Client: My target is a thioredoxin-dependent peroxiredoxin from Cytophaga hutchinsonii: MFFISSSVYAQTQLKAGDKAPAFSAKDQNGKIVSLTSFKGRKLVLYFYPKDNTPGCTKEACNLRDYKDTLAAQGYTILGVSTDDAFSHQQFIKQYNLPYDLLVDSDAAINKAYGVWVQKEREGKVFYGTARTTFIINESGVITKVIDAVKVDAHAEQILTK
My starting minibinder is: GGLENVNEEDLMRMMEEYERAMRRGDPNRAYRVMREFLRKQGIEVPEEYLYEVLDDIIEEYEDLYERIRRR

Predicted complex (target, then binder):
Amino acid sequence: MFFISSSVYAQTQLKAGDKAPAFSAKDQNGKIVSLTSFKGRKLVLYFYPKDNTPGCTKEACNLRDYKDTLAAQGYTILGVSTDDAFSHQQFIKQYNLPYDLLVDSDAAINKAYGVWVQKEREGKVFYGTARTTFIINESGVITKVIDAVKVDAHAEQILTK
Amino acid sequence: GGLENVNEEDLMRMMEEYERAMRRGDPNRAYRVMREFLRKQGIEVPEEYLYEVLDDIIEEYEDLYERIRRR
């Protein structure tokens, strides 16, 4: 197998059965949210590159539109990007997102989850988020990793029959 | 085709339409505007890669757009 240094796909080594890495960060309102805040509840932890791009907006709105269906299966939704709290607040307000977004401005959570990846565009190399969703059970164990996110049908990839 | 082949007036018009669509909360229109611009440049983006390609490209176009505006 060859390593591709410019890959934009998720390179996480985390898999179903692994303990979810701990995190503690502020949400859009400055409230500290940690993995332990969700003990006893199932968590959809979704990593996206940037607030208010078309793909990230479709993904966020798809999850919004299915929030009640997801909640009926016991899921709470939490988004993560490197954008600041003000950007998150505007994104939530514009699209009426009914869930919180974590501020990961130093990419520490992205790195802990293995989704801070090298990207290359027109000869320039930079780092960014590989769009990835982790399904975490009530005990903090990852039960599914979705690295081929369908932004217009993402809740369908999460819901079980 | 990369940024080197982009007509600046066409880029400015596309970015204005894109930003307007996003301000109105219409990401589907924003995609159509970007896709049409790329198509006119001879760039066909397969639908299965559309979201990944356009989201990554838009940051480069935003940077170029801001540089052109400041001249």
How does it sit?

Consultant: All structures and binding outcomes here are predictions from modeled complexes, not measurements. Binder Tyr18 and Met22 in helix 1, with Pro27 and Tyr31 in helix 2, surround target Pro54. In helix 3, Asp55 hydrogen-bonds to target Thr53 and the backbone of Gly55 and Cys56, while Asp55, Asp56 and Glu60 form salt bridges with target Arg131, Lys119 and Arg121, respectively. This design is our reference until a variant beats it.

Client: Is the binder variant Asn28Ser/Glu59Gln expected to keep, gain or lose binding?

Consultant: Likely to keep it, so the reference stays. In helix 2, Ser28 inherits the hydrogen bond to target Lys58. In helix 3, Gln59 rests against target Lys50 as glutamate does, suggesting the charge is dispensable there.

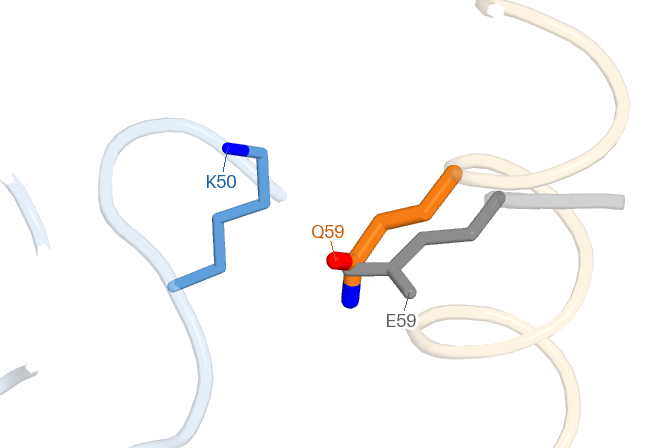
Glu59Gln beside target Lys50, with the old side chain gray, the new one orange and target residues blue. Dashes in these pictures mark polar contacts in a single prediction; the text follows the consensus of the predictions, so the two can differ.

Client: Is Asp55Glu/Glu59Leu worth making?

Consultant: Not for binding; no change is expected. The longer Glu55 loses the bond to target Cys56 but still engages Thr53, Gly55 and Arg131. Leu59 still lies against target Lys50, whose long carbon chain can accommodate a nonpolar neighbor.

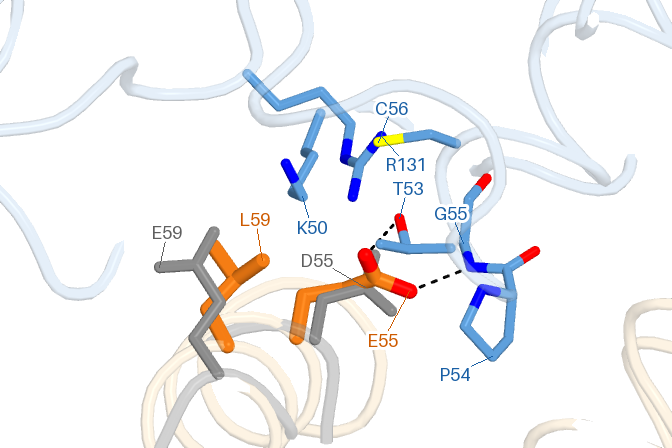
Asp55Glu/Glu59Leu with target Lys50, Thr53, Gly55, Cys56 and Arg131.

Client: Does Tyr18His/Arg23Ser/Asp55Tyr improve recognition?

Consultant: No, predicted recognition worsens, with no reliable placement of the binder. In the reference, Tyr18 covers target Pro54 and Arg23 grazes target Gln94. A bulky ring may fit poorly in Asp55's polar site, but no mutation is isolated.

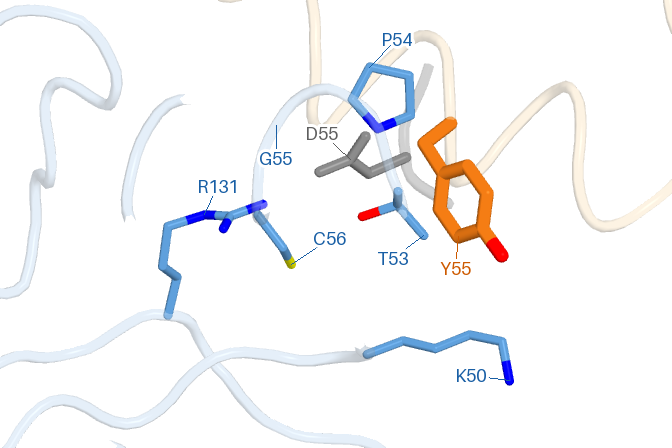
Asp55Tyr laid onto the reference pose, near target Thr53, Gly55, Cys56 and Arg131.

Client: What is expected of Tyr49Ala/Ile57Val/Ile58Val?

Consultant: Binding likely holds, leaving the reference unchanged. Loop position 49 has no lasting target contact with either side chain. In helix 3, Val57 still meets target Arg121, and Val58 sits more firmly against target Thr53, so smaller branched residues seem tolerated.

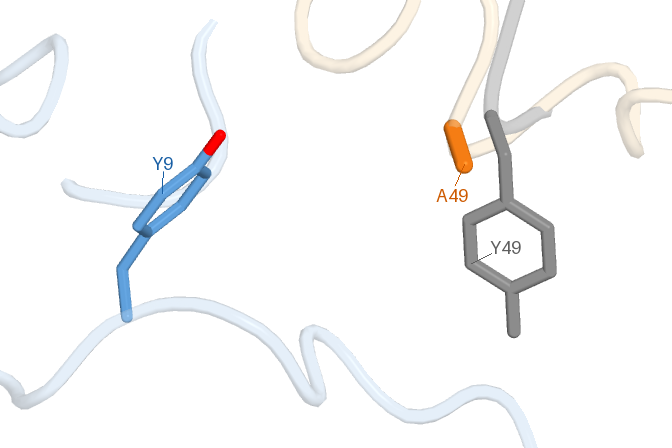
Tyr49Ala near target Tyr9.

Client: I'm thinking about Gly25Pro/Glu52Lys/Asp56Asn. Worth it?

Consultant: Probably not; binding is predicted to fall, and the pose becomes uncertain. Loop residue Gly25 only brushes target Gln94 and Tyr95, as Glu52 does target Tyr9. Asn56 cannot keep the salt bridge to target Lys119. Added positive charge facing a basic surface could hurt, as could proline's stiffness.

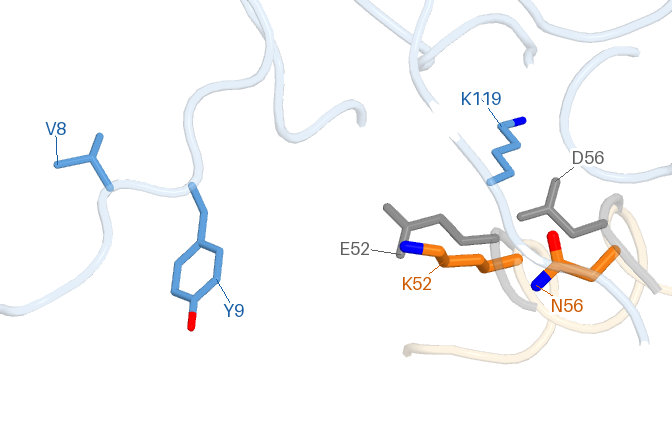
Asp56Asn and Glu52Lys with target Val8, Tyr9 and Lys119.

Client: Does Pro27Ala/Asp55Phe give better recognition?

Consultant: No, it is predicted to worsen, without a dependable pose. Alanine offers less surface than Pro27, which nestles against target Pro54, Thr57 and Lys58. Phenylalanine cannot supply Asp55's hydrogen bonds or salt bridge. Either loss could be responsible.

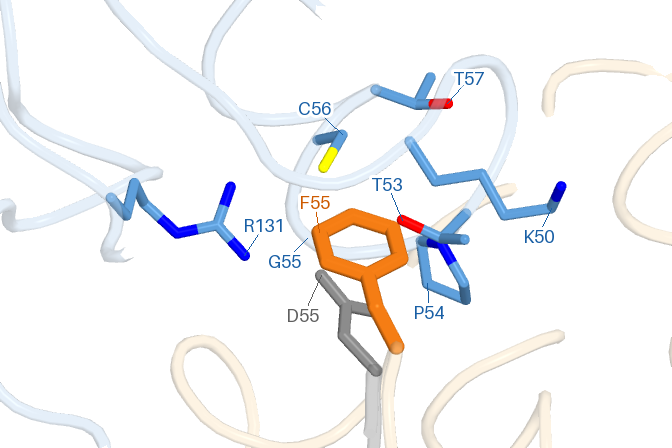
Asp55Phe overlaid on the reference pose, beside target Thr53, Gly55, Cys56 and Arg131.

Client: Would Ile57Asp/Glu59Asp/Glu60Asp keep, gain or lose binding?

Consultant: Likely lose it, and no trustworthy pose emerges. In the reference, Ile57 and Glu60 lean on target Arg121, and Glu59 on target Lys50. Aspartates offer little packing surface and may destabilize helix 3, despite the favorable charge.

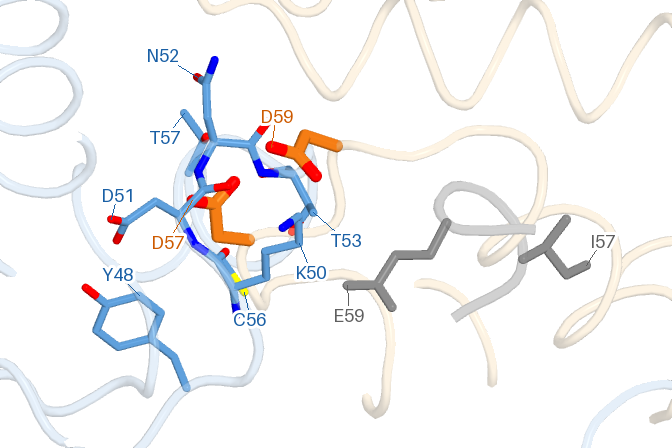
Ile57Asp and Glu59Asp laid onto the reference pose, near target Lys50, Asn52 and Thr53.

Client: Is Ile57Leu/Glu60Val worthwhile?

Consultant: Probably, yes. A large gain in binding is predicted, making this the new reference. Leu57 extends its contact from target Arg121 to Glu122. Val60 gives up the Arg121 salt bridge and only skims target Arg121 and Lys124. Binder Asp56 now pairs with that arginine, and binder Leu3 meets target Glu122. This rearrangement may explain the gain, though neither mutation can be credited alone.

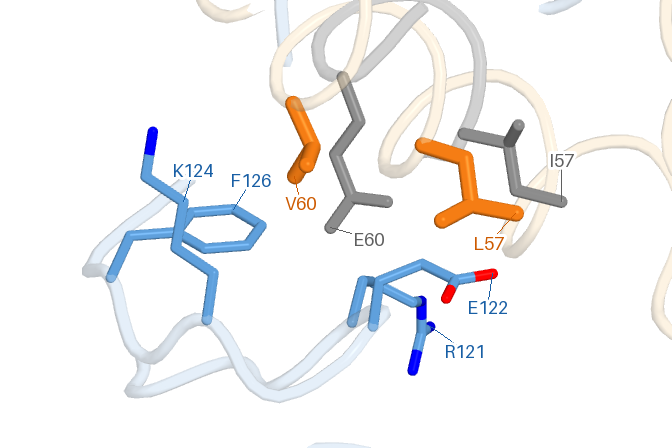
Glu60Val and Ile57Leu with target Arg121, Glu122, Lys124 and Phe126.

Client: Does Asn28Asp/Asp55Gln improve recognition?

Consultant: Yes, predicted recognition improves, and this becomes the reference. Asp28 turns a hydrogen bond with target Lys58 into a salt bridge. Gln55 keeps the bond to target Thr53 and reaches Pro49, but loses Gly55, Cys56 and Arg131. Binder Glu59 moves from target Lys50 to Phe126, while binder Glu62 pairs with Lys50. The new contacts apparently outweigh the losses.

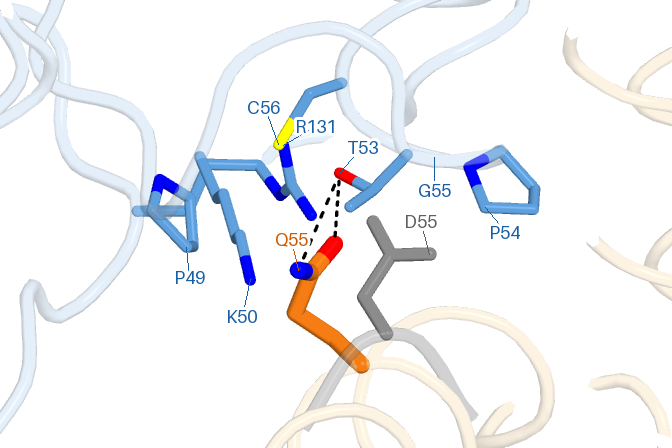
Asp55Gln among target Pro49, Thr53, Gly55, Cys56 and Arg131.

Client: What is expected for Met34Gln/Leu50Ala/Glu52Asp?

Consultant: Likely a gain in binding, so it is carried forward. Position 34 in helix 2 goes from no steady contact to grazing target Pro54, position 50 still makes none, and Asp52 keeps the salt bridge that Glu52 now has with target Arg131. The benefit may be indirect: binder Tyr49 engages target Ile4 and Ser5, and binder Tyr51 replaces Tyr31 against target Pro54.

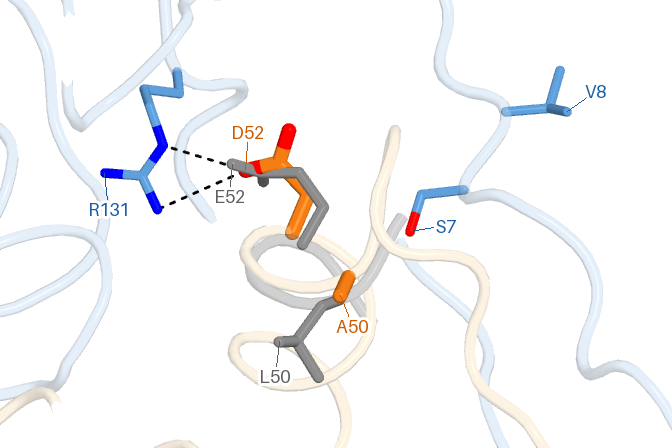
Glu52Asp and Leu50Ala near target Ser7, Val8 and Arg131.

Client: How about Ala30Met/Asp52Glu? Worth it?

Consultant: Not for binding; no change is expected, and the reference stands. Glu52 retains the bridge to target Arg131. In helix 2, Met30 covers target Thr53 and Pro54, which Ala30 hardly reaches, but binder Met22 and Pro27 lose contact there, suggesting an even trade.

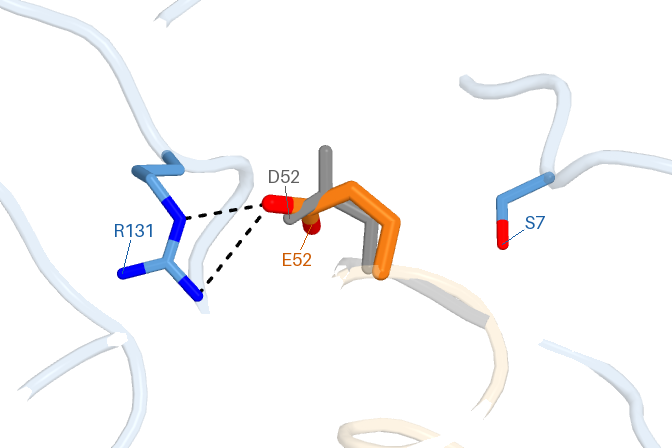
Asp52Glu with target Ser7 and Arg131.

Client: Does Arg24Asp/Val60Tyr confer better recognition?

Consultant: No, predicted recognition worsens sharply. Asp24 loses helix 1's light touch on target Gln94. Tyr60 keeps valine's contacts with target Arg121 and Lys124 and adds a hydrogen bond to Glu122. However, binder loop residues Gly42 and Glu44 lose their backbone bonds to target Phe2 and Ile4, which may cost more than the ring adds.

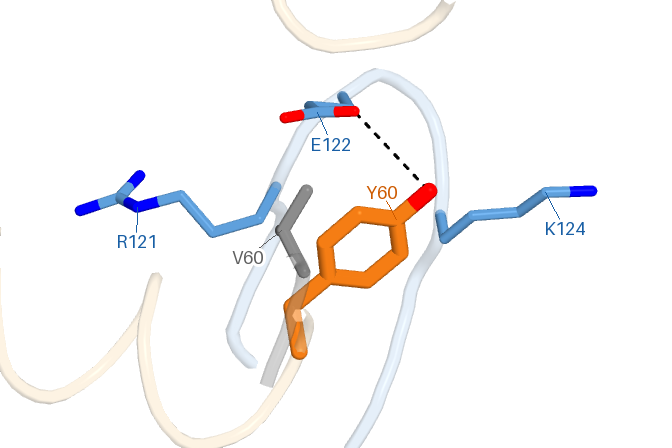
Val60Tyr beside target Arg121, Glu122 and Lys124.

Client: Is Tyr49Ala/Asp56Pro expected to keep, gain or lose binding?

Consultant: Likely to lose a great deal. Unlike in the starting design, Tyr49 now bonds to target Ile4's backbone and lies along Ser5 and Ser6; alanine loses all of this. Pro56 forfeits hydrogen bonds to target Ser7 and Tyr9 and the Lys119 salt bridge, and may distort helix 3.

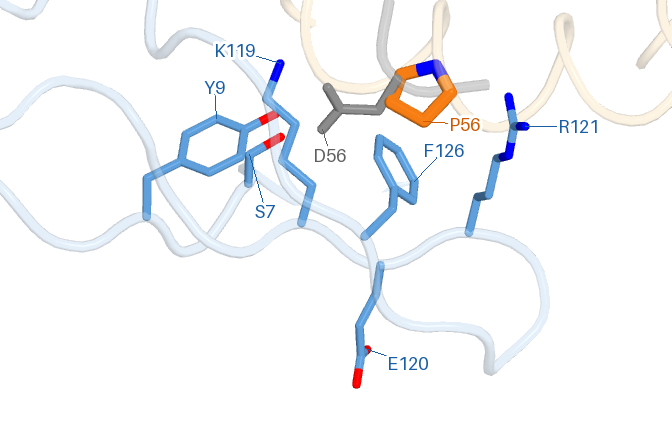
Asp56Pro with target Ser7, Tyr9, Lys119 and Arg121.

Client: Is Asp52Glu/Leu57Ile worth trying?

Consultant: Probably not; binding is predicted to fall steeply. Glu52 leaves target Arg131 for Tyr9. Ile57 settles against target Arg121, whereas Leu57 lightly touches Ile4, Arg121 and Glu122. Binder Glu44 and Val45 also release target Ile4. Asp52Glu is tolerated alongside Ala30Met, so I suspect Ile57 or the combination.

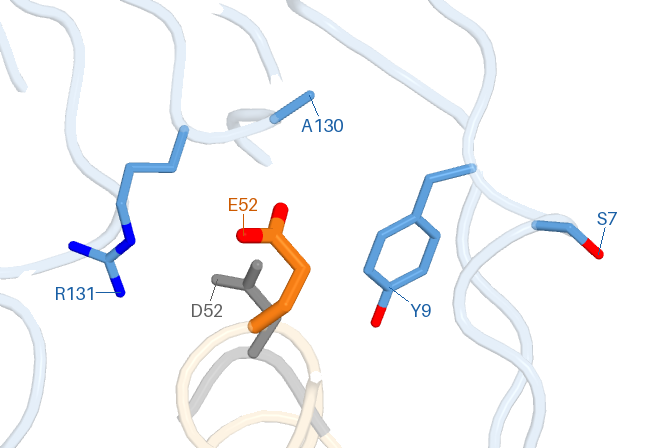
Asp52Glu near target Ser7, Tyr9 and Arg131.

Client: Does Gly1Ser/Glu44Pro/Tyr51Leu improve recognition?

Consultant: No, it is predicted to be far worse. Ser1 loses a faint contact with target Glu122. Pro44 loses Glu44's contacts with target Met1 through Ile4, plausibly because proline lacks the amide hydrogen used in backbone pairing. Leu51 keeps only target Val151, whereas tyrosine also spans Pro54, Gly55 and Lys58.

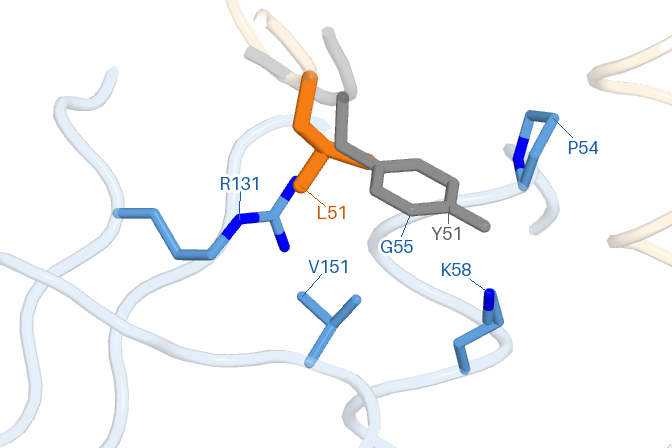
Tyr51Leu with target Pro54, Gly55, Lys58 and Val151.

Client: What is expected of Pro27Phe/Asp28Asn/Asp56Asn?

Consultant: Likely a large loss of binding, with no reliable pose. The asparagines remove the charges paired with target Lys58 and Lys119, and phenylalanine may crowd Pro27's place against target Pro54 and Thr57. Their separate effects are unclear.

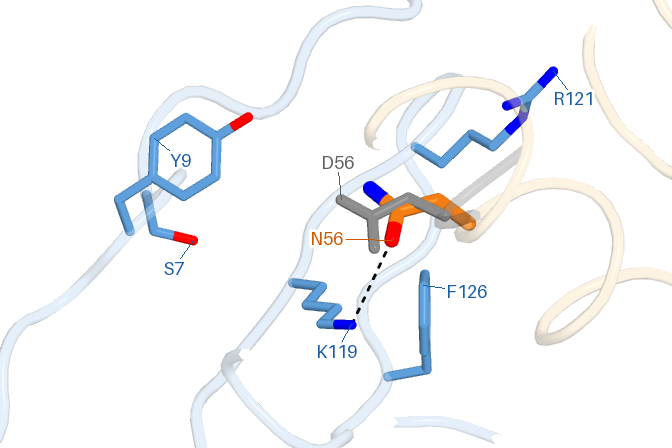
Asp56Asn near target Ser7, Tyr9, Lys119 and Arg121.

Client: Which design is best overall?

Consultant: The one carrying Asn28Asp/Met34Gln/Leu50Ala/Glu52Asp/Asp55Gln/Ile57Leu/Glu60Val. Its interface is modeled confidently, and its predicted binding is far better than the starting design's.
Its sequence is: GGLENVNEEDLMRMMEEYERAMRRGDPDRAYRVQREFLRKQGIEVPEEYAYDVLQDLIEVYEDLYERIRRR

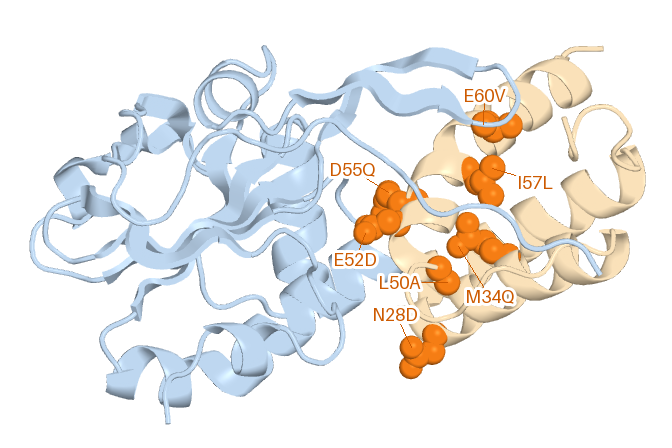
The whole final complex, with the target pale blue, the binder pale orange and side chains differing from the start as orange spheres.

Client: What does this target want from a binder?

Consultant: The predictions favor nonpolar and aromatic cover around target Pro54, from binder Tyr18, Met22, Pro27 and Tyr51. They favor acids at binder positions 28, 52, 56 and 62, facing target Lys58, Arg131, Lys119 and Lys50. Position 55 suits a polar side chain that bonds to target Thr53, with glutamine in the best design. Leu57 and Val60 together suit the stretch around target Arg121. The target's flexible-looking N-terminal segment is held by backbone pairing with binder Gly42 and Glu44, supported by Tyr49.

Since the mutations come in groups, the cautions are inferences. The predictions argue against aromatics at 55 or 60, proline at 44 or 56, replacing Pro27, neutralizing Asp56 and crowding helix 3 with aspartates. They also disfavor local gains that come with loosening the hold on the target's N-terminus.